# Recognition of RecX by a Helical Minibinder

A phenylalanine on a helix of the regulatory protein RecX was the landmark of this binding site. The starting design, a 65-residue minibinder, surrounded its ring with side chains from two helices and the loop between them.

RecX target sequence: MKTRGVEDDIAQAVVFRLQETGLVNDREFAAAWATSRHSHKKLSKRIIAGELRQKGVTQEQIDEALDGIDDESEYRVAFDLGFKKYNTMSRLEPDVQIRRIQSLLARKGFNFTIISRVLRELDLVNN

Starting binder sequence: MSERELERRLAATEAQIEFHLEIKREIEAGEGDYTAEEVRENVRFLAELREERAQRIEALRRARA

Here is the predicted structure of the unmutated complex.
């Protein structure tokens, strides 16, 4: 059953339609888009910023929208991704595991401070 | 902790140091858009990881003695 995914797609379509019709300004659109993509699609701030740039939002408004996503929420998404990846690699040496997790998180757009925090916490969990 | 487990943890620490050394190299080359705070954070991470590495090297030396 994919009810949740349909609701997320509908919410995103409504936000996009409101922006197209002029019912919301770019600042309001950017904030709603960022919140929706982060909360429902679990995307990093960097990926969301790229999406907003493609939609023509100014960098100033992108920065404002992303300020609403706290670092702890972004860390939780990154940690969950890293932990899931880690669990697929139980037979690999730790240095290989670390390199593959850092590559995954970098491709997902997480900054190095988030990536490093994930790597440090994964090491402590395995103690 | 066993010698084998100490070796594994040392390898993980060294991989993390390599990650931050690559970032340091990018900063020094003027590549990437790193803020002053990010530069300071990278230095802090390296210092912490090098201290951890030293501790794990010493622990491994004791386990092998």
């Amino acid at each position: 059953m994919k009810t949740r995914g349909v609701e997320d797609d509908i919410a995103q379509a409504v936000v996009f339609r409101l922006q197209e019709t002029g019912l919301v300004n770019d600042r309001e659109f950017a904030a709603a888009w960022a919140t929706s993509r982060h909360s429902h699609k679990k995307l990093s701030k960097r990926i969301i910023a790229g999406e907003l740039r493609q939609k023509g939002v100014t960098q100033e408004q992108i920065d404002e929208a992303l300020d609403g996503i706290d670092d702890e929420s972004e860390y939780r998404v990154a940690f969950d991704l890293g932990f899931k990846k880690y669990n697929t690699m139980s037979r690999l040496e730790p240095d290989v595991q670390i390199r593959r997790i850092q590559s995954l998180l970098a491709r997902k757009g997480f900054n190095f401070t988030i990536i490093s925090r994930v790597l440090r916490e994964l090491d402590l969990v395995n103690n | 902790m066993s010698e084998r487990e100490l070796e594994r943890r040392l390898a993980a620490t060294e991989a993390q140091i390599e990650f931050h050394l690559e970032i340091k190299r990018e900063i020094e080359a003027g590549e990437g858009d790193y803020t002053a705070e990010e530069v300071r954070e990278n230095v802090r991470f390296l210092a912490e990881l090098r201290e951890e590495r030293a501790q794990r090297i010493e622990a491994l030396r004791r386990a092998r003695a």

All structures were computed, and the effects on binding are estimates drawn from them that no experiment has checked.

The ring belonged to target Phe112, and around it lay binder Phe19, His20, Ile23, Tyr34, Glu38, Glu41, Asn42 and Phe45. The binder's first helix also ran across target Pro94, Ile98 and Leu119, a nonpolar stretch bordered by the charges of Glu93, Arg120 and Asp123. Each step was compared with the parent sequence, meaning the best design up to that point.

## Step 1. Arg8 to Tyr and Glu52 to Arg

Changing binder Arg8 to Tyr and Glu52 to Arg was predicted to be strongly deleterious. In the parent, Arg8 formed a salt bridge with target Glu93 and lay against Pro94, while Glu52 paired with target Arg120. The variant could not be placed reliably on RecX, so its contacts were unknown. An arginine at position 52 may have repelled Arg120, but the effects of the two changes could not be separated. Neither was kept.

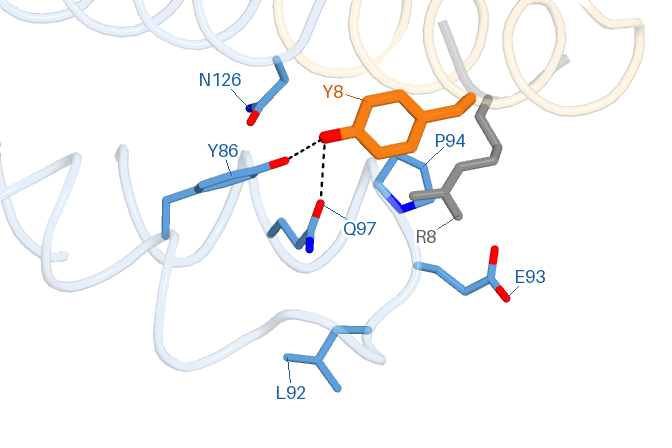
Binder Arg8 to Tyr, with the old side chain gray, the new one orange, and target residues including Glu93 and Pro94 blue. The close-ups each come from a single predicted structure, whose polar contacts are dashed; the text follows the consensus of the predictions, so the two can differ.

## Step 2. Glu5 to Thr

The change of binder Glu5 to Thr was predicted to be beneficial. Neither side chain at this position, early in the first helix, made a lasting contact with RecX. Nearby, however, binder Arg8 gained a hydrogen bond to the backbone of target Leu92, and binder Ala11 settled against target Pro94. The benefit may therefore have come indirectly, from an adjustment in how the helix sat. Thr5 entered the parent sequence.

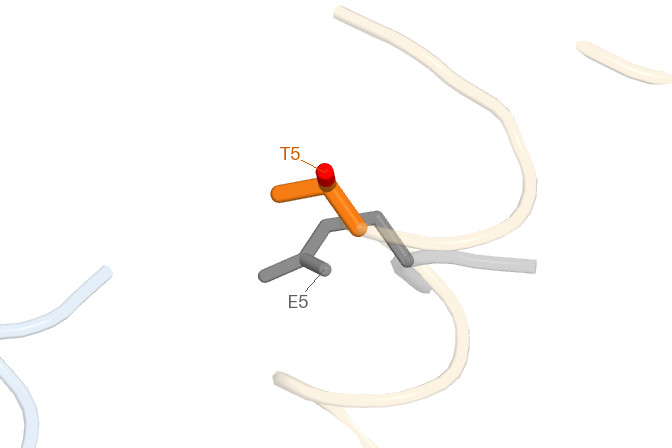
Binder Glu5 to Thr, with no target residue near enough to be drawn.

## Step 3. Arg4 to Pro

A deleterious effect was predicted for binder Arg4 to Pro. The arginine had formed a salt bridge with target Glu93, whereas proline found no stable partner. Binder Arg8 also lost its bonds to target Leu92 and Glu93, and binder Gln16 parted from target Ile98, although binder Glu48 gained a salt bridge with target Arg120. Proline restricts the backbone and may have disturbed the start of the helix, besides removing a charge. Arg4 was retained.

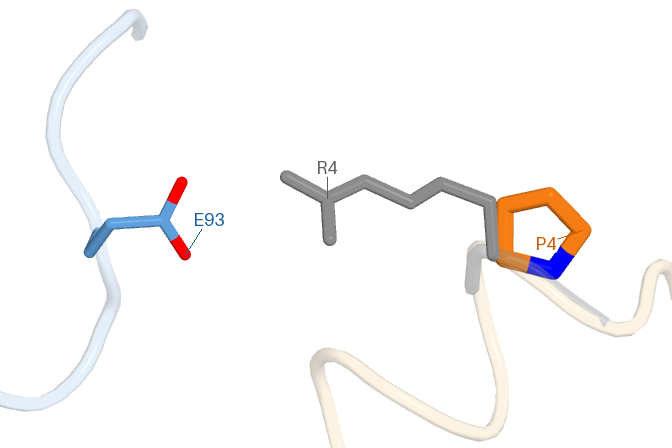
Binder Arg4 to Pro, shown with target Glu93.

## Step 4. Ala12 to Phe and Gln16 to Arg

Together, binder Ala12 to Phe and Gln16 to Arg were predicted to be beneficial. The small alanine had only grazed target Pro94, Ile98 and Asp123; phenylalanine packed against them and reached Tyr86 and Leu122 as well. One helical turn along, Arg16 preserved the glutamine's contacts with target Ile98 and Leu119, extended to Arg120 and formed a salt bridge with Asp123.

The ring plausibly filled vacant space, while arginine laid its aliphatic stem over nonpolar surface and brought its charge to a carboxylate. Neither could be credited alone. Some contacts lapsed elsewhere, including the bridge from binder Arg8 to target Glu93, but both changes were carried forward.

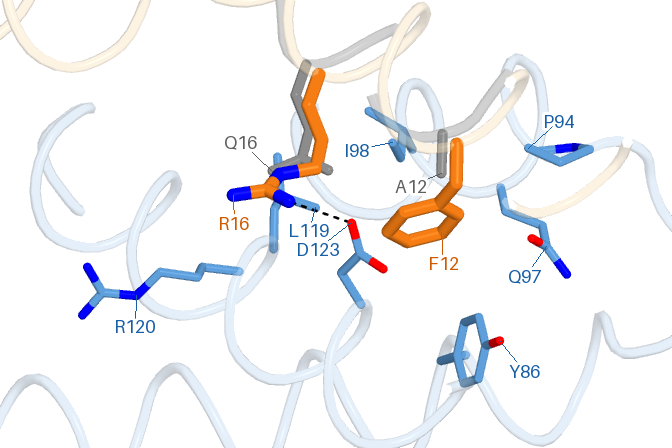
Binder Ala12 to Phe and Gln16 to Arg, among target residues including Tyr86, Pro94, Ile98, Leu119 and Asp123.

## Step 5. His20 to Leu and Glu52 to Gln

Binder His20 to Leu, combined with Glu52 to Gln, was predicted to be beneficial. Leucine gave up the histidine's hydrogen bond to target Ser116 but stayed against Phe112, a suitable partner for a nonpolar side chain. Glu52, no longer paired with target Arg120 in this parent, lay near the like charge of target Asp123; glutamine made a hydrogen bond to that residue instead.

Salt bridges also formed from binder Arg8 to target Glu93 and from binder Glu48 to target Arg120. Relief of repulsion was a reasonable explanation, although the leucine may have contributed too. Both changes joined the parent sequence.

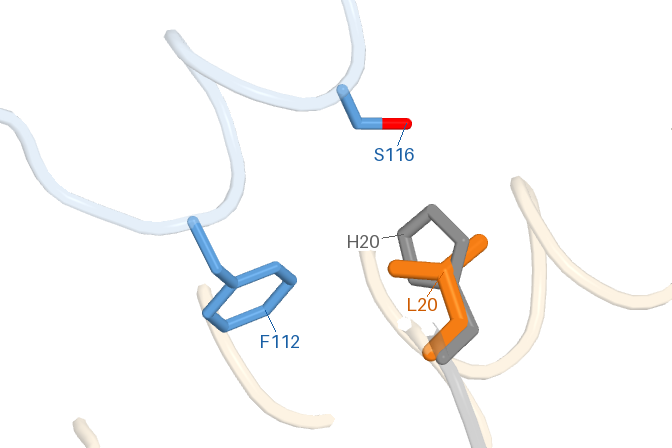
Binder His20 to Leu, beside target Phe112 and Ser116.

## Step 6. Asp33 to Gly and Glu41 to Asp

The prediction for binder Asp33 to Gly with Glu41 to Asp was neutral. Loop position 33 had no persistent target contact in either form. In the second helix, Glu41 had rested against target Thr113; the shorter aspartate hydrogen-bonded to it and touched Phe112. Meanwhile the bridge from binder Glu48 to target Arg120 was lost, so gains and losses may have balanced. The parent sequence stood.

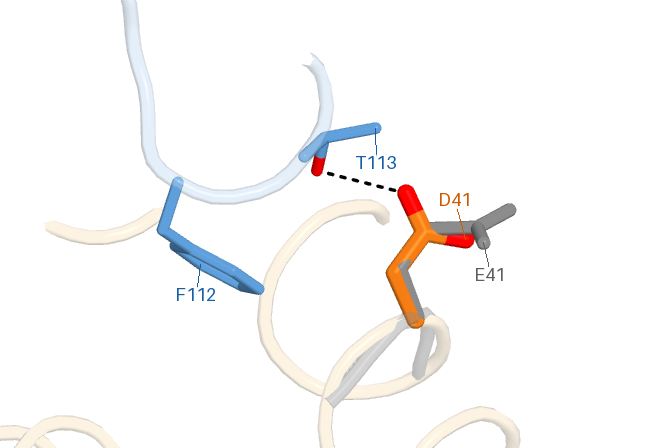
Binder Glu41 to Asp, beside target Phe112 and Thr113.

## Step 7. Ile23 to Leu and Glu38 to Ile

Changing binder Ile23 to Leu and Glu38 to Ile was predicted to be severely deleterious. The original residues had touched target Phe112 from different helices, and the variant gave no dependable bound arrangement. Altered branching at position 23, or a branched nonpolar residue replacing the flexible glutamate, may have spoiled the fit around the ring. Without new contacts to inspect, the cause remained open, and both changes were discarded.

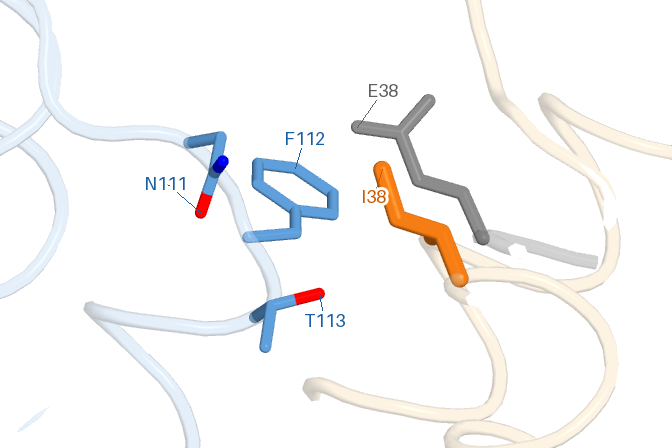
Binder Glu38 to Ile, with target Asn111, Phe112 and Thr113.

## Step 8. Phe19 to Gln and Glu38 to Phe

Binder Phe19 to Gln and Glu38 to Phe were jointly predicted to be strongly deleterious. Phe19 had nestled among target Gln102, Phe112 and Ile115, and Glu38 had flanked Phe112. No trustworthy model of the complex emerged. Polar glutamine would probably cover this surface poorly, but the step also shared the loss of Glu38 with step 7, so a bulky hydrophobic residue there was an equally plausible cause. The parent was retained.

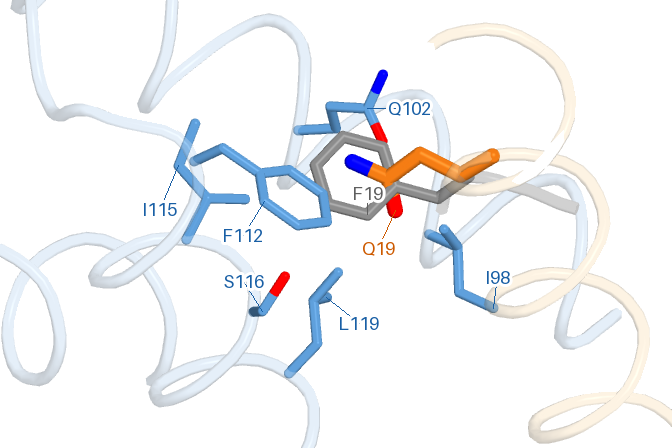
Binder Phe19 to Gln, among target residues including Gln102, Phe112 and Ile115.

## Step 9. Ala36 to Pro and Arg44 to Glu

Binder Ala36 to Pro with Arg44 to Glu was predicted to be neutral. Neither position engaged RecX steadily, before or after. The proline was perhaps tolerated because it lay at the beginning of the second helix, where its missing amide hydrogen matters little. Neither change was adopted.

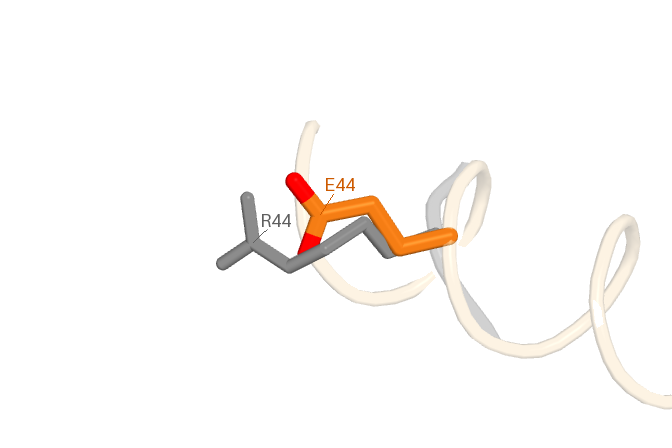
Binder Arg44 to Glu, with no target residue within drawing range.

## Step 10. Lys24 to Arg and Glu41 to Asp

A neutral outcome was predicted for binder Lys24 to Arg and Glu41 to Asp. Position 24, in the first helix, remained positive and without a stable target partner. At position 41, packing against target Thr113 gave way to a hydrogen bond with the same residue, apparently an even exchange. The parent sequence was unchanged.

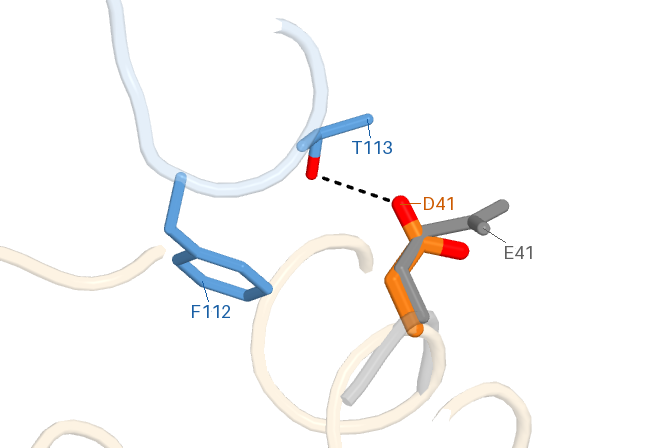
Binder Glu41 to Asp, shown with target Phe112 and Thr113.

## Step 11. Lys24 to Arg and Asp33 to Gly

Pairing binder Lys24 to Arg with Asp33 to Gly was predicted to be neutral. Neither the old residues nor the new ones held a contact with RecX, and the loop appeared to tolerate a more flexible, uncharged residue. The pair was not carried forward.

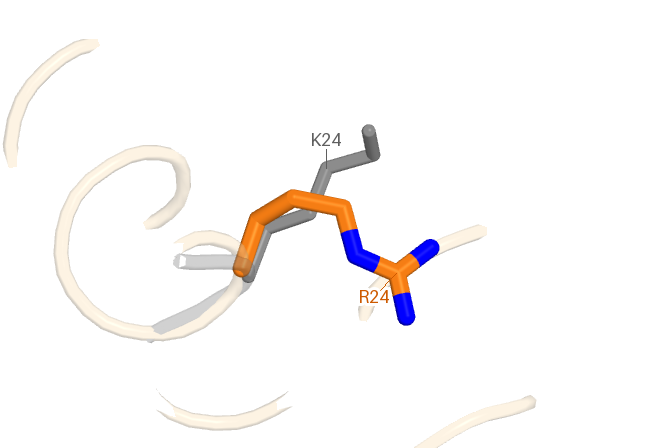
Binder Lys24 to Arg, with no target residue close enough to appear.

## Step 12. Lys24 to Arg and Arg40 to Ala

Binder Lys24 to Arg, this time with Arg40 to Ala, was predicted to be neutral. Both positions lacked lasting target contacts in either design, so trimming the arginine from the second helix removed nothing evident from the interface. The parent remained in place.

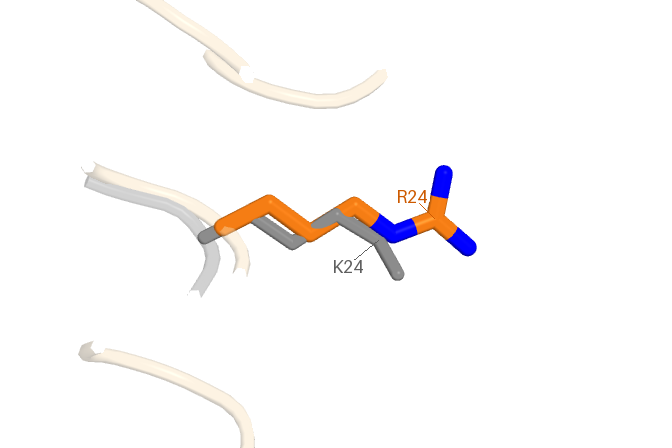
Binder Lys24 to Arg, too far from the target for any of its residues to be drawn.

## Step 13. Glu41 to Asp

On its own, binder Glu41 to Asp was predicted to be neutral. Its contact shifted from target Thr113 to Phe112, and binder Glu48 lost its bridge to target Arg120. Across steps 6, 10 and 13, aspartate made differing contacts with the same outcome, suggesting that either acidic residue suited this position. Glu41 stayed.

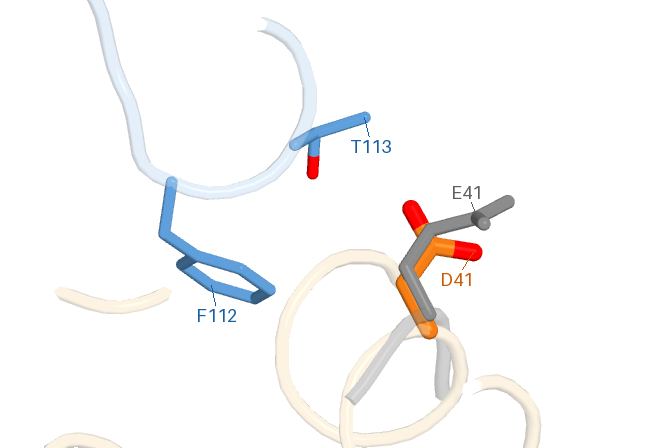
Binder Glu41 to Asp, next to target Phe112 and Thr113.

## Step 14. Ala15 to Trp

Enlarging binder Ala15 to Trp was predicted to be deleterious. Tryptophan lay against target Asp95 and Ile98, just as alanine had, while neighbouring binder Arg16 lost its contact with Ile98. The indole thus found no new partner and may have crowded a close approach for which a methyl group sufficed. Ala15 was kept.

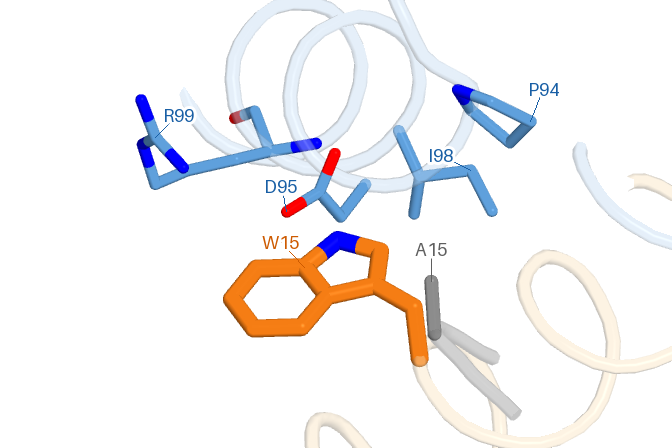
Binder Ala15 to Trp, with target Pro94, Asp95, Ile98 and Arg99.

## Step 15. Phe45 to Thr

For binder Phe45 to Thr, the predicted effect was deleterious. The ring had covered target Phe112, Thr113 and Ser116, whereas threonine only brushed Ser116 and Arg120. Binder Phe19 gained contacts with target Ser116 and Leu119, and binder Gln52 lost its hydrogen bond to target Asp123. A small, polar, β-branched residue probably offered less hydrophobic bulk and less support for the second helix. The change was dropped.

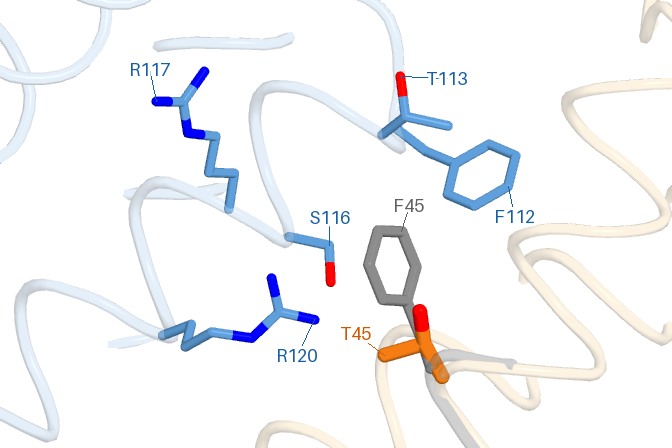
Binder Phe45 to Thr, facing target residues including Phe112, Thr113, Ser116 and Arg120.

## Step 16. Arg8 to His and Phe45 to Leu

Binder Arg8 to His together with Phe45 to Leu was predicted to be neutral. Histidine remained against target Pro94 but lacked the arginine's bonds to Leu92 and Glu93, and leucine made only glancing contact with target Phe112, Ser116 and Arg120. Hydrogen bonds from binder Arg9 to target Asn127 and from binder Gln52 to target Asp123 also disappeared.

These thinner contacts did not explain the outcome. Leucine, being hydrophobic and well suited to helices, may have preserved something that threonine could not. The parent sequence was retained.

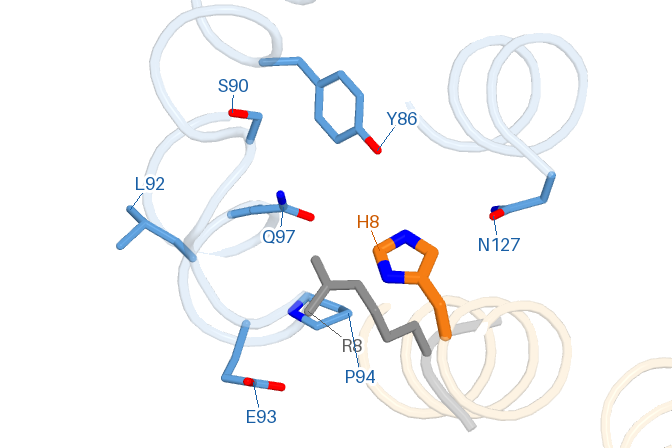
Binder Arg8 to His, near target residues including Leu92, Glu93, Pro94 and Asn127.

## Step 17. Leu20 to Pro

The change of binder Leu20 to Pro was predicted to be deleterious. Proline lost the leucine's contact with target Phe112, and the effects spread along the first helix. Binder Arg8 traded its bonds to target Leu92 and Glu93 for a hydrogen bond to Gln97, and binder Arg9 lost its hydrogen bond to target Asn127. New packing of binder Phe12 on target Tyr86 and binder Arg16 on target Asp123 did not compensate. A proline within the helix probably distorted it, and Leu20 was kept.

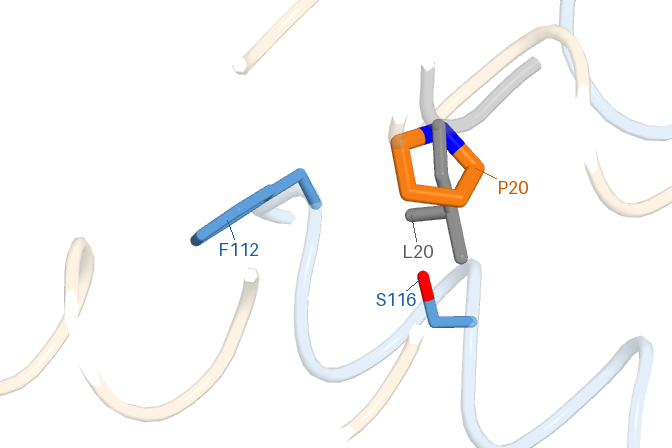
Binder Leu20 to Pro, beside target Phe112 and Ser116.

## The final design

The best design was the one from step 5, carrying Glu5 to Thr, Ala12 to Phe, Gln16 to Arg, His20 to Leu and Glu52 to Gln. Together these changes were predicted to be strongly beneficial relative to the start, and the interface was modelled with confidence.

Final binder sequence: MSERTLERRLAFTEARIEFLLEIKREIEAGEGDYTAEEVRENVRFLAELREQRAQRIEALRRARA

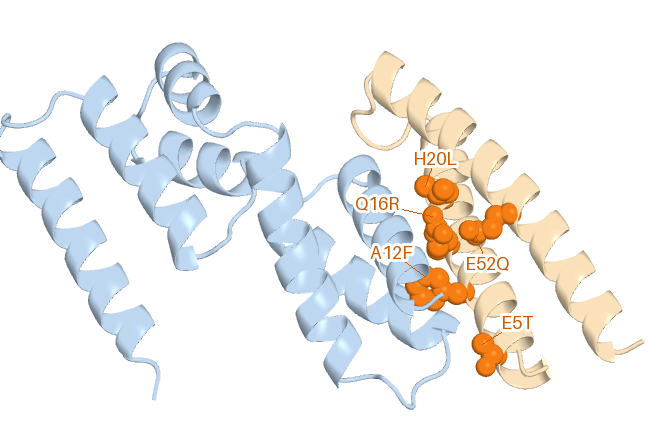
The final complex, with RecX pale blue, the binder pale orange and the side chains that differ from the start as orange spheres.

## What RecX asked of a binder

The predictions favored a largely hydrophobic enclosure for target Phe112, built from binder Phe19, Leu20, Ile23, Tyr34 and Phe45 and completed by Glu38 and Asn42. Leucine was tolerated at position 45 in one pairing. Over target Pro94, Ile98 and Leu119, they favored an aromatic residue at binder position 12 together with arginine at 16, and a small side chain at 15. Target Asp123 was best met by positive or neutral hydrogen-bond donors, here binder Arg16, Gln52 and Arg56. Threonine was preferred to glutamate at binder position 5, despite making no steady contact.

The predictions argued against proline at binder positions 4 and 20, tryptophan at 15 and threonine at 45. The largest predicted losses came from paired changes whose members were never isolated: Tyr8 with Arg52, and a bulky hydrophobic residue at 38 with either Leu23 or Gln19. The changes tried at binder positions 24, 33, 36, 40, 41 and 44 offered no predicted advantage.